The target is a HAD family hydrolase.

Target sequence: MAKLISFDIDGTLEAGDPPGFLSMEVVRTAQKLGYLVGSCSDRPISTQERIWDEHGISVDFTVLKQNLGDVMARFQADVYYHVGDTDIDRFFADKAGFQFIEALAEEWRLQITDIPV

Starting minibinder sequence: QDIIPTREQVIQAVRDGSAFREEDAYLYSEDEQFARRFIRRALEDVAAEKGYDLDDLTKDQVVSIVENDPDAYNFIFAIAQMVNTFLRWRREQQ

Here is the predicted structure of the unmutated complex.
């Protein structure tokens, strides 16, 4: 069964403001490996969608952080990850039943053991 | 548990976020600084989507924009709810 990964944008992905350490290529790799992917951010949905469009990435979902639980209701997956850089990301991931992955440059590789590369 | 703001609380958050400047942060508690920063960032997003720089708008203009546009109001409402819910949880952990 598919795995699902949700990305924060600001402070997590390179396209964010402030920019994060994770290349947009991480998202493309997850898609290539069969993950359902999307964003979970405190930016307007339109802003999240524009960022994806600017990078040529077609995602499965775009939600606000308090609505992360809606993703689990919409999509059946073996595991649900949320990648973020703040305590807010961790809080809403925990609240929704997502496994939190901290998005630090050096620790990303050590903490994302479930994303085949 | 979600902490749902009233309409009056949303509009007060808009006023507070619109007026907030980093050089004045020392006047506020850490929780209030967090809330004001988050709301201000959200207001910057609202203003930018409408073609404005938030710094060019008066507080009353910002309130009017949010009150008269349901999409803007709903976005600020969502951010205020997020901030309230997180801050309640953080205080309970300490």
């Amino acid at each position: 069964m598919a795995k699902l990964i949700s990305f924060d944008i600001d402070g997590t992905l390179e396209a964010g403001d402030p920019p994060g350490f994770l290349s947009m290529e991480v998202v493309r790799t997850a898609q290539k490996l069969g993950y359902l992917v999307g964003s979970c951010s405190d930016r307007p949905i339109s802003t999240q969608e524009r960022i994806w469009d600017e990078h040529g990435i077609s995602v499965d979902f775009t939600v606000l952080k308090q609505n992360l639980g809606d993703v689990m209701a919409r999509f059946q997956a073996d595991v649900y990850y949320h990648v973020g850089d703040t305590d807010i990301d961790r809080f809403f991931a925990d609240k929704a039943g997502f496994q939190f992955i901290e998005a630090l440059a050096e620790e990303w590789r050590l903490q994302i053991t479930d994303i085949p590369v | 548990q979600d902490i749902i703001p009233t309409r009056e609380q949303v509009i007060q958050a808009v006023r507070d976020g619109s007026a907030f400047r980093e050089e004045d942060a020392y006047l506020y508690s850490e929780d209030e600084q967090f809330a004001r920063r988050f709301i201000r960032r959200a207001l910057e997003d609202v203003a930018a989507e409408k073609g404005y720089d938030l710094d060019d708008l008066t507080k009353d203009q910002v309130v009017s924009i949010v009150e008269n546009d349901p999409d803007a109001y709903n976005f600020i409402f969502a951010i205020a709810q997020m901030v309230n819910t997180f801050l309640r949880w953080r205080r309970e952990q300490q």

All structures and binding outcomes here are predictions, untested by experiment.

What does F34N+F75L+F86S do to the starting design, our first baseline? It is expected to hurt badly. Binder F34, on helix 3, rests on target I88. On helix 5, binder F75 meets target R43, P44 and L64, and binder F86 covers target D87, I88 and F91. Without these rings, no reliable binding arrangement emerges. Lost packing is a likely cause, though no single mutation can be blamed.

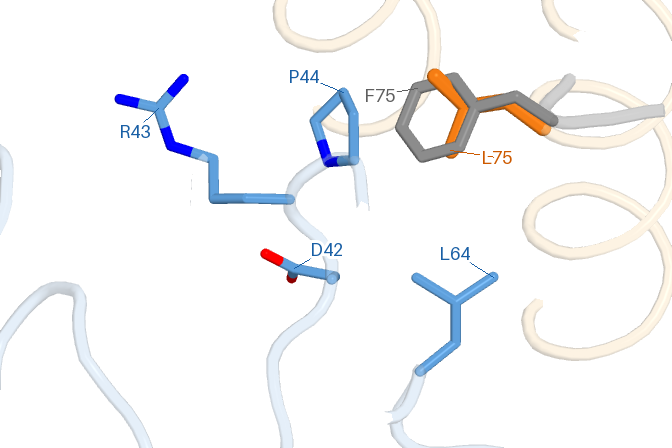
F75L is overlaid on the baseline pose, with the old side chain gray, the new one orange, and target D42, R43, P44 and L64 blue. The close-ups each come from a single predicted structure, whose polar contacts are dashed; the text goes by what most predictions agree on, which may be fewer bonds.

How does D2P, in a binder loop, fare? It is expected to hurt. D2 forms a salt bridge with target K95, whereas uncharged proline makes no lasting contact, which suggests that the charge pair is useful.

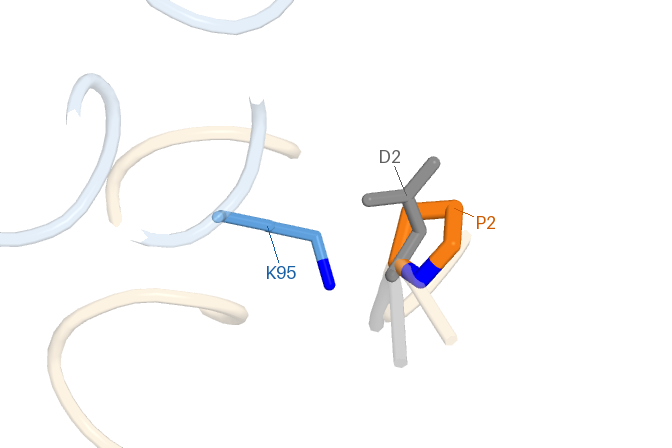
D2P is shown beside target K95.

What follows from M82H on helix 5? The prediction is that it hurts greatly. Methionine lies against target D42 and F92, but with histidine the binder cannot be placed reliably. A flexible, nonpolar chain may fit here better than a rigid, polar ring.

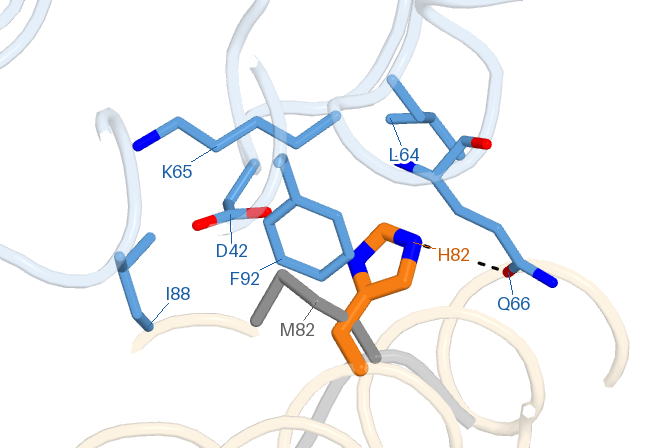
M82H appears among target residues including D42 and F92.

What about E49T on helix 3? This mutation is expected to hurt. Glutamate touches target P44 and hydrogen bonds to target S46. Threonine keeps neither contact, perhaps because it is too short.

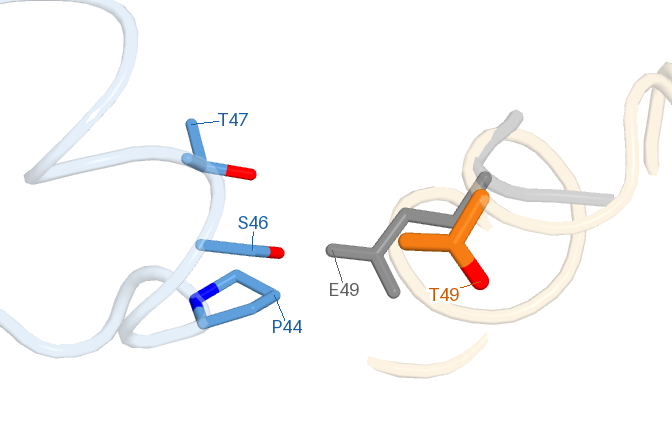
E49T is drawn with target P44, S46 and T47.

How does R41K+F86L+W89Y compare with the baseline? It is expected to hurt severely. Binder R41, on helix 3, forms a salt bridge with target D10 and a hydrogen bond to the backbone of target D17, despite lying against the target's positive R43. Binder F86 and W89 share target F91. Each mutation preserves broad chemical character, yet the complex becomes uncertain, so exact shape may matter at one or more sites.

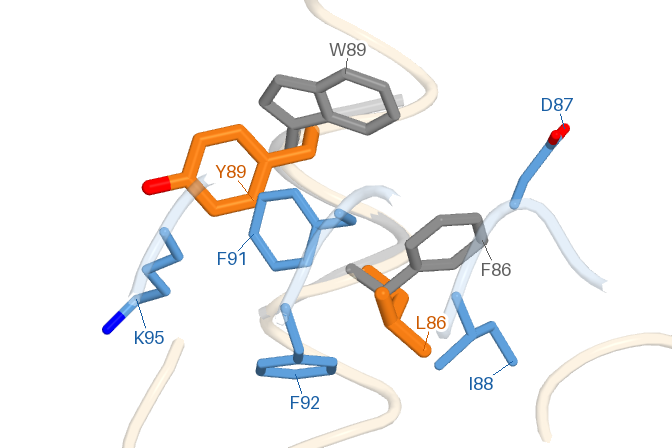
F86L and W89Y are overlaid on the baseline pose near target D87, I88, F91, F92 and K95.

What does W89R on helix 5 do alone? It is expected to hurt a great deal. Tryptophan leans on target F91, and arginine leaves the binder without a dependable placement. That aromatic patch probably favors a broad ring over a charged chain.

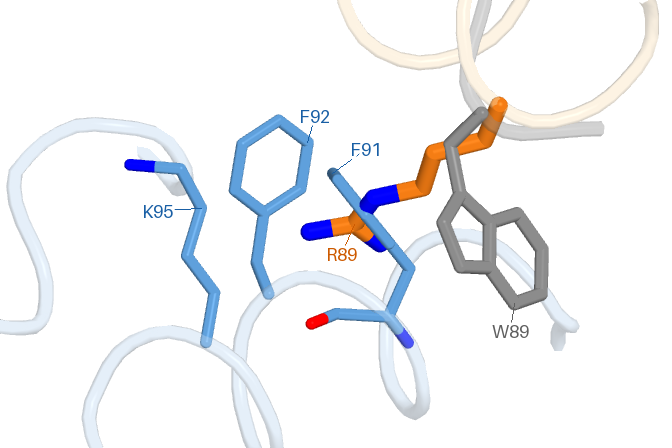
W89R is superimposed on the baseline pose beside target F91, F92 and K95.

Where does F38H+M82W+W89G lead? The combination is predicted to hurt sharply. In the baseline, binder F38 on helix 3 contacts target D42 and I88, while binder M82 and W89 reach target F92 and F91, respectively. No convincing complex remains. Added polarity at 38, crowding at 82 or the missing ring at 89 could each contribute.

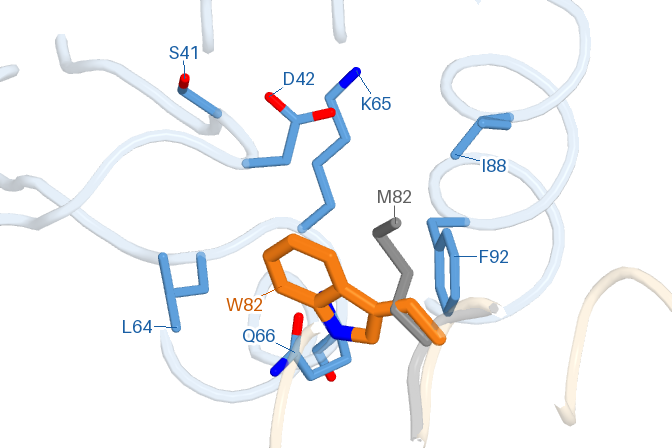
M82W is overlaid on the baseline pose among target residues including D42, Q66 and F92.

What comes of Y26D+T58S+F75Y? It is expected to help greatly, and all three mutations enter the baseline. Binder positions 26, on helix 2, and 58, in a loop, have no consistent target contact before or after. Binder Y75 preserves the packing against target R43, P44 and L64 and adds a hydrogen bond to the backbone of target D42. Its hydroxyl is a plausible source of the gain, although this round does not isolate it.

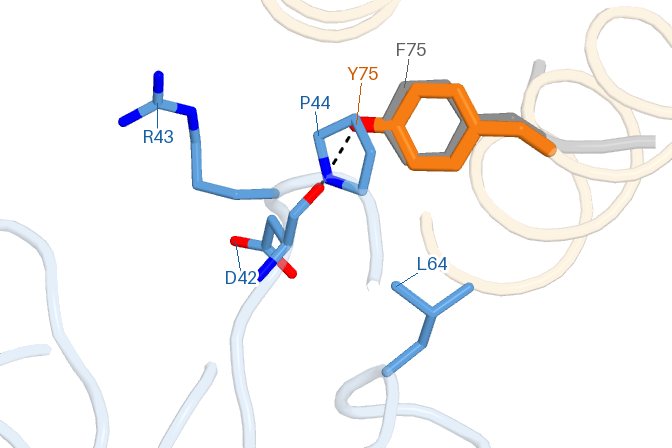
F75Y is shown with target D42, R43, P44 and L64.

How does this baseline respond to R41G+E49Q+F86H? These mutations are expected to hurt heavily. Glycine removes the binder side chain that pairs with target D10, glutamine neutralizes the one that hydrogen bonds to target S46 and T47, and histidine makes the ring facing target I88 and F91 more polar. The resulting placement is unreliable, and the effects cannot be separated.

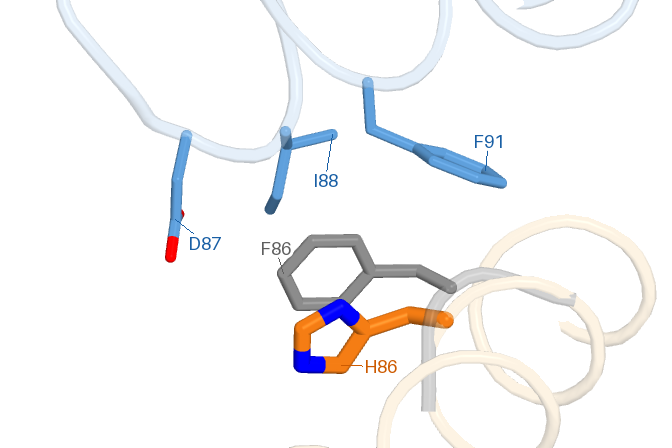
F86H is overlaid on the baseline pose near target D87, I88 and F91.

What is the effect of I79F on helix 5? It is expected to hurt badly. Isoleucine sits against target D42, but phenylalanine meets target Q66 and the binder shifts. Binder R41 loses its bonds to target D10 and D17 and pairs with target D42 instead. The ring may be too bulky for the original fit.

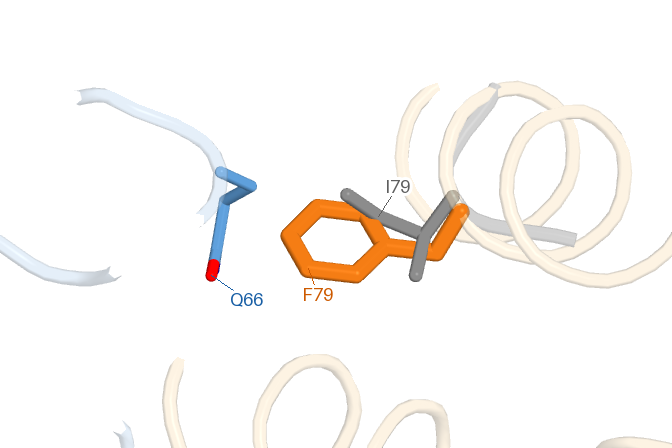
I79F is shown near target Q66, with the old binder laid onto the new pose.

And E49H on helix 3? The expectation is that it hurts. Glutamate engages target P44, S46 and T47, while histidine only grazes S46. Binder D45 also stops packing against target R43. Together with E49T, this suggests that glutamate's reach and hydrogen-bonding carboxylate suit the site.

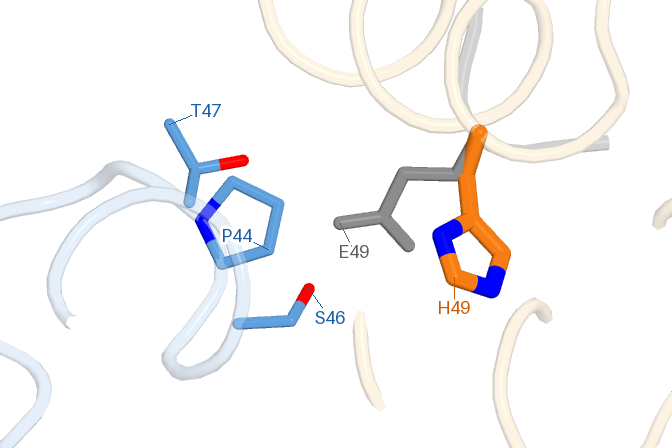
E49H appears beside target P44, S46 and T47.

What happens with F86K on helix 5? It is expected to hurt severely. Replacing the ring that covers target D87, I88 and F91 leaves no trustworthy binding arrangement. Lysine could in principle pair with target D87, but nonpolar packing seems to matter more.

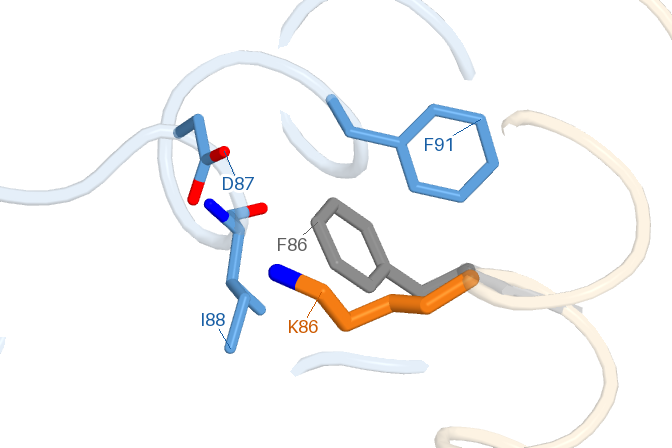
F86K is superimposed on the baseline pose with target D87, I88 and F91.

How does Q81S on helix 5 turn out? Little change is expected, and the baseline stays. Glutamine rests against target Q66, which the shorter serine only brushes. That contact appears to contribute little.

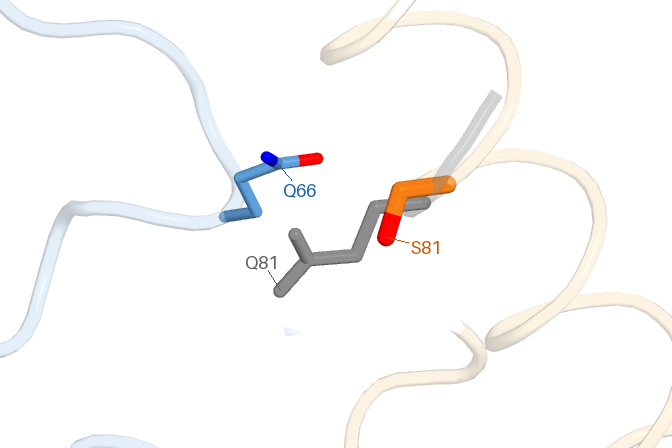
Q81S is drawn next to target Q66.

What does F38M on helix 3 bring? It is predicted to be roughly neutral and is not kept. Methionine retains the contact with target D42 but gives up target I88, so an aromatic ring seems dispensable here.

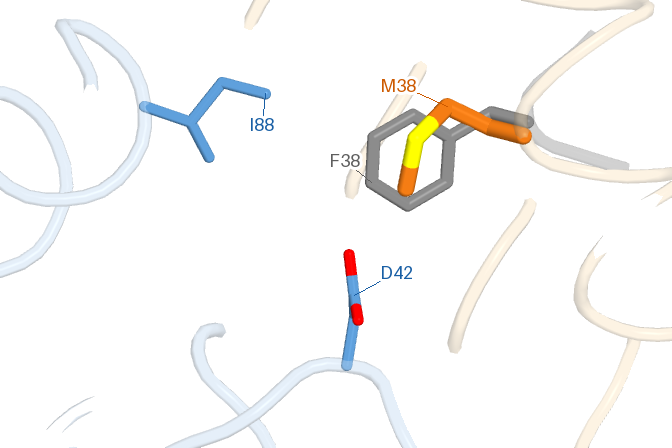
F38M is shown with target D42 and I88.

What about Q81T on helix 5? It is expected neither to help nor to hurt appreciably, so Q81 remains. Threonine contacts target Q66 as glutamine does. Since serine fares similarly with less contact, this position looks tolerant.

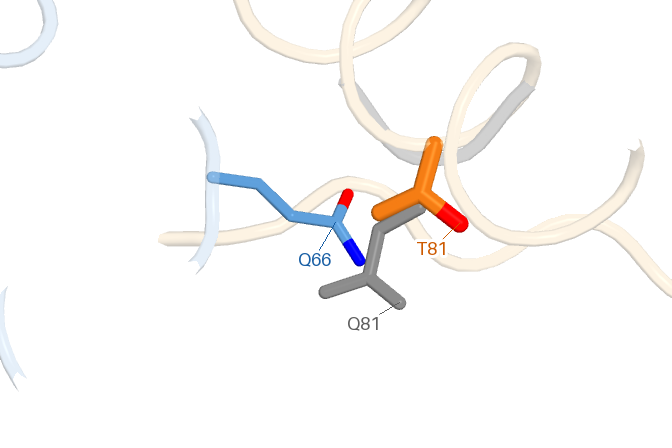
Q81T appears beside target Q66.

How does R41Y+Y75F+M82F fare? Together these are expected to hurt greatly. The binder loses the charge that pairs with target D10 and the hydroxyl that reaches the backbone of target D42. A rigid ring also replaces the methionine lying against target D42, Q66 and F92. The complex becomes uncertain, and with the other mutations present, this is no clean test of Y75.

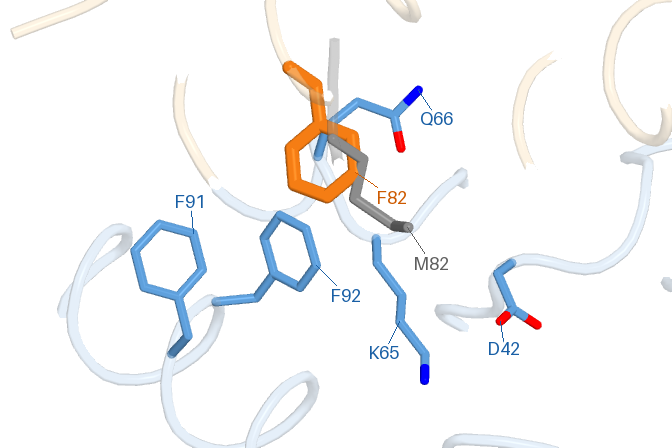
M82F is drawn among target D42, K65, Q66, F91 and F92.

What follows from F34L on helix 3? It is expected to help, and it joins the baseline. Phenylalanine touches target I88, whereas leucine has no persistent target contact. Elsewhere, binder M82 gains packing against target K65. The smaller side chain may let the interface settle, but the contacts do not fully explain the gain.

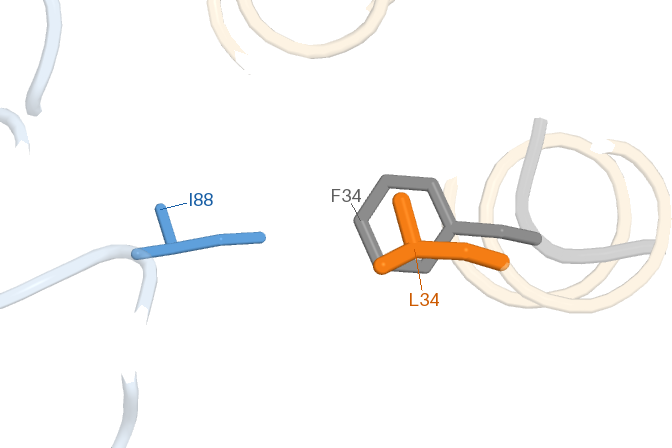
F34L is shown near target I88.

What comes of L34M+I79S+F86R? This set is expected to hurt badly and is not kept. Binder L34 has no regular contact to lose, but serine shortens the side chain against target D42, and arginine replaces the ring over target D87, I88 and F91. No reliable placement remains. The result echoes F86K, though no mutation is isolated.

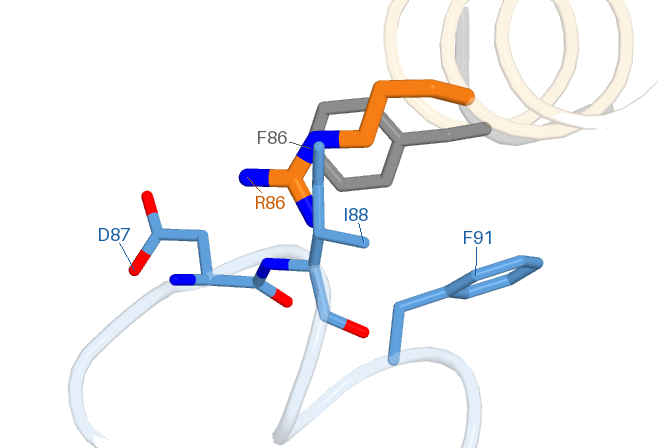
F86R is overlaid on the baseline pose beside target D87, I88 and F91.

The best design overall carries Y26D+F34L+T58S+F75Y. Its interface is modelled with confidence and is predicted to be far better than the starting one.

Final sequence: QDIIPTREQVIQAVRDGSAFREEDADLYSEDEQLARRFIRRALEDVAAEKGYDLDDLSKDQVVSIVENDPDAYNYIFAIAQMVNTFLRWRREQQ

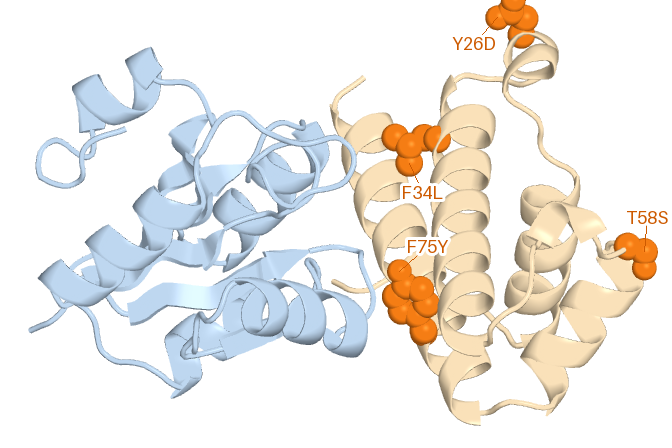
The final complex is shown with the target pale blue, the binder pale orange, and side chains that differ from the start as orange spheres.

The predictions favor a binder that combines nonpolar packing from helix 5 with charged contacts from helix 3. On helix 5, they favor aromatic F86 and W89 around target F91, flexible M82 against target D42, K65 and F92, and compact I79 against target D42. Binder Y75 offers both packing and a hydrogen bond to the target backbone, though its benefit is seen only alongside Y26D and T58S.

Among polar contacts, the favored design pairs binder R41 with target D10 and D17, binder E49 with target S46, and the binder's loop residue D2 with target K95. Binder D45, A78 and T85 also meet target R43, Q66 and F91, respectively, but are never varied.

Elsewhere on the binder, the predictions prefer leucine to phenylalanine at 34, and they tolerate methionine at 38 and serine or threonine at 81. They argue against positive charges at 86 or 89, rings at 79 or 82, threonine or histidine at 49, and proline at 2.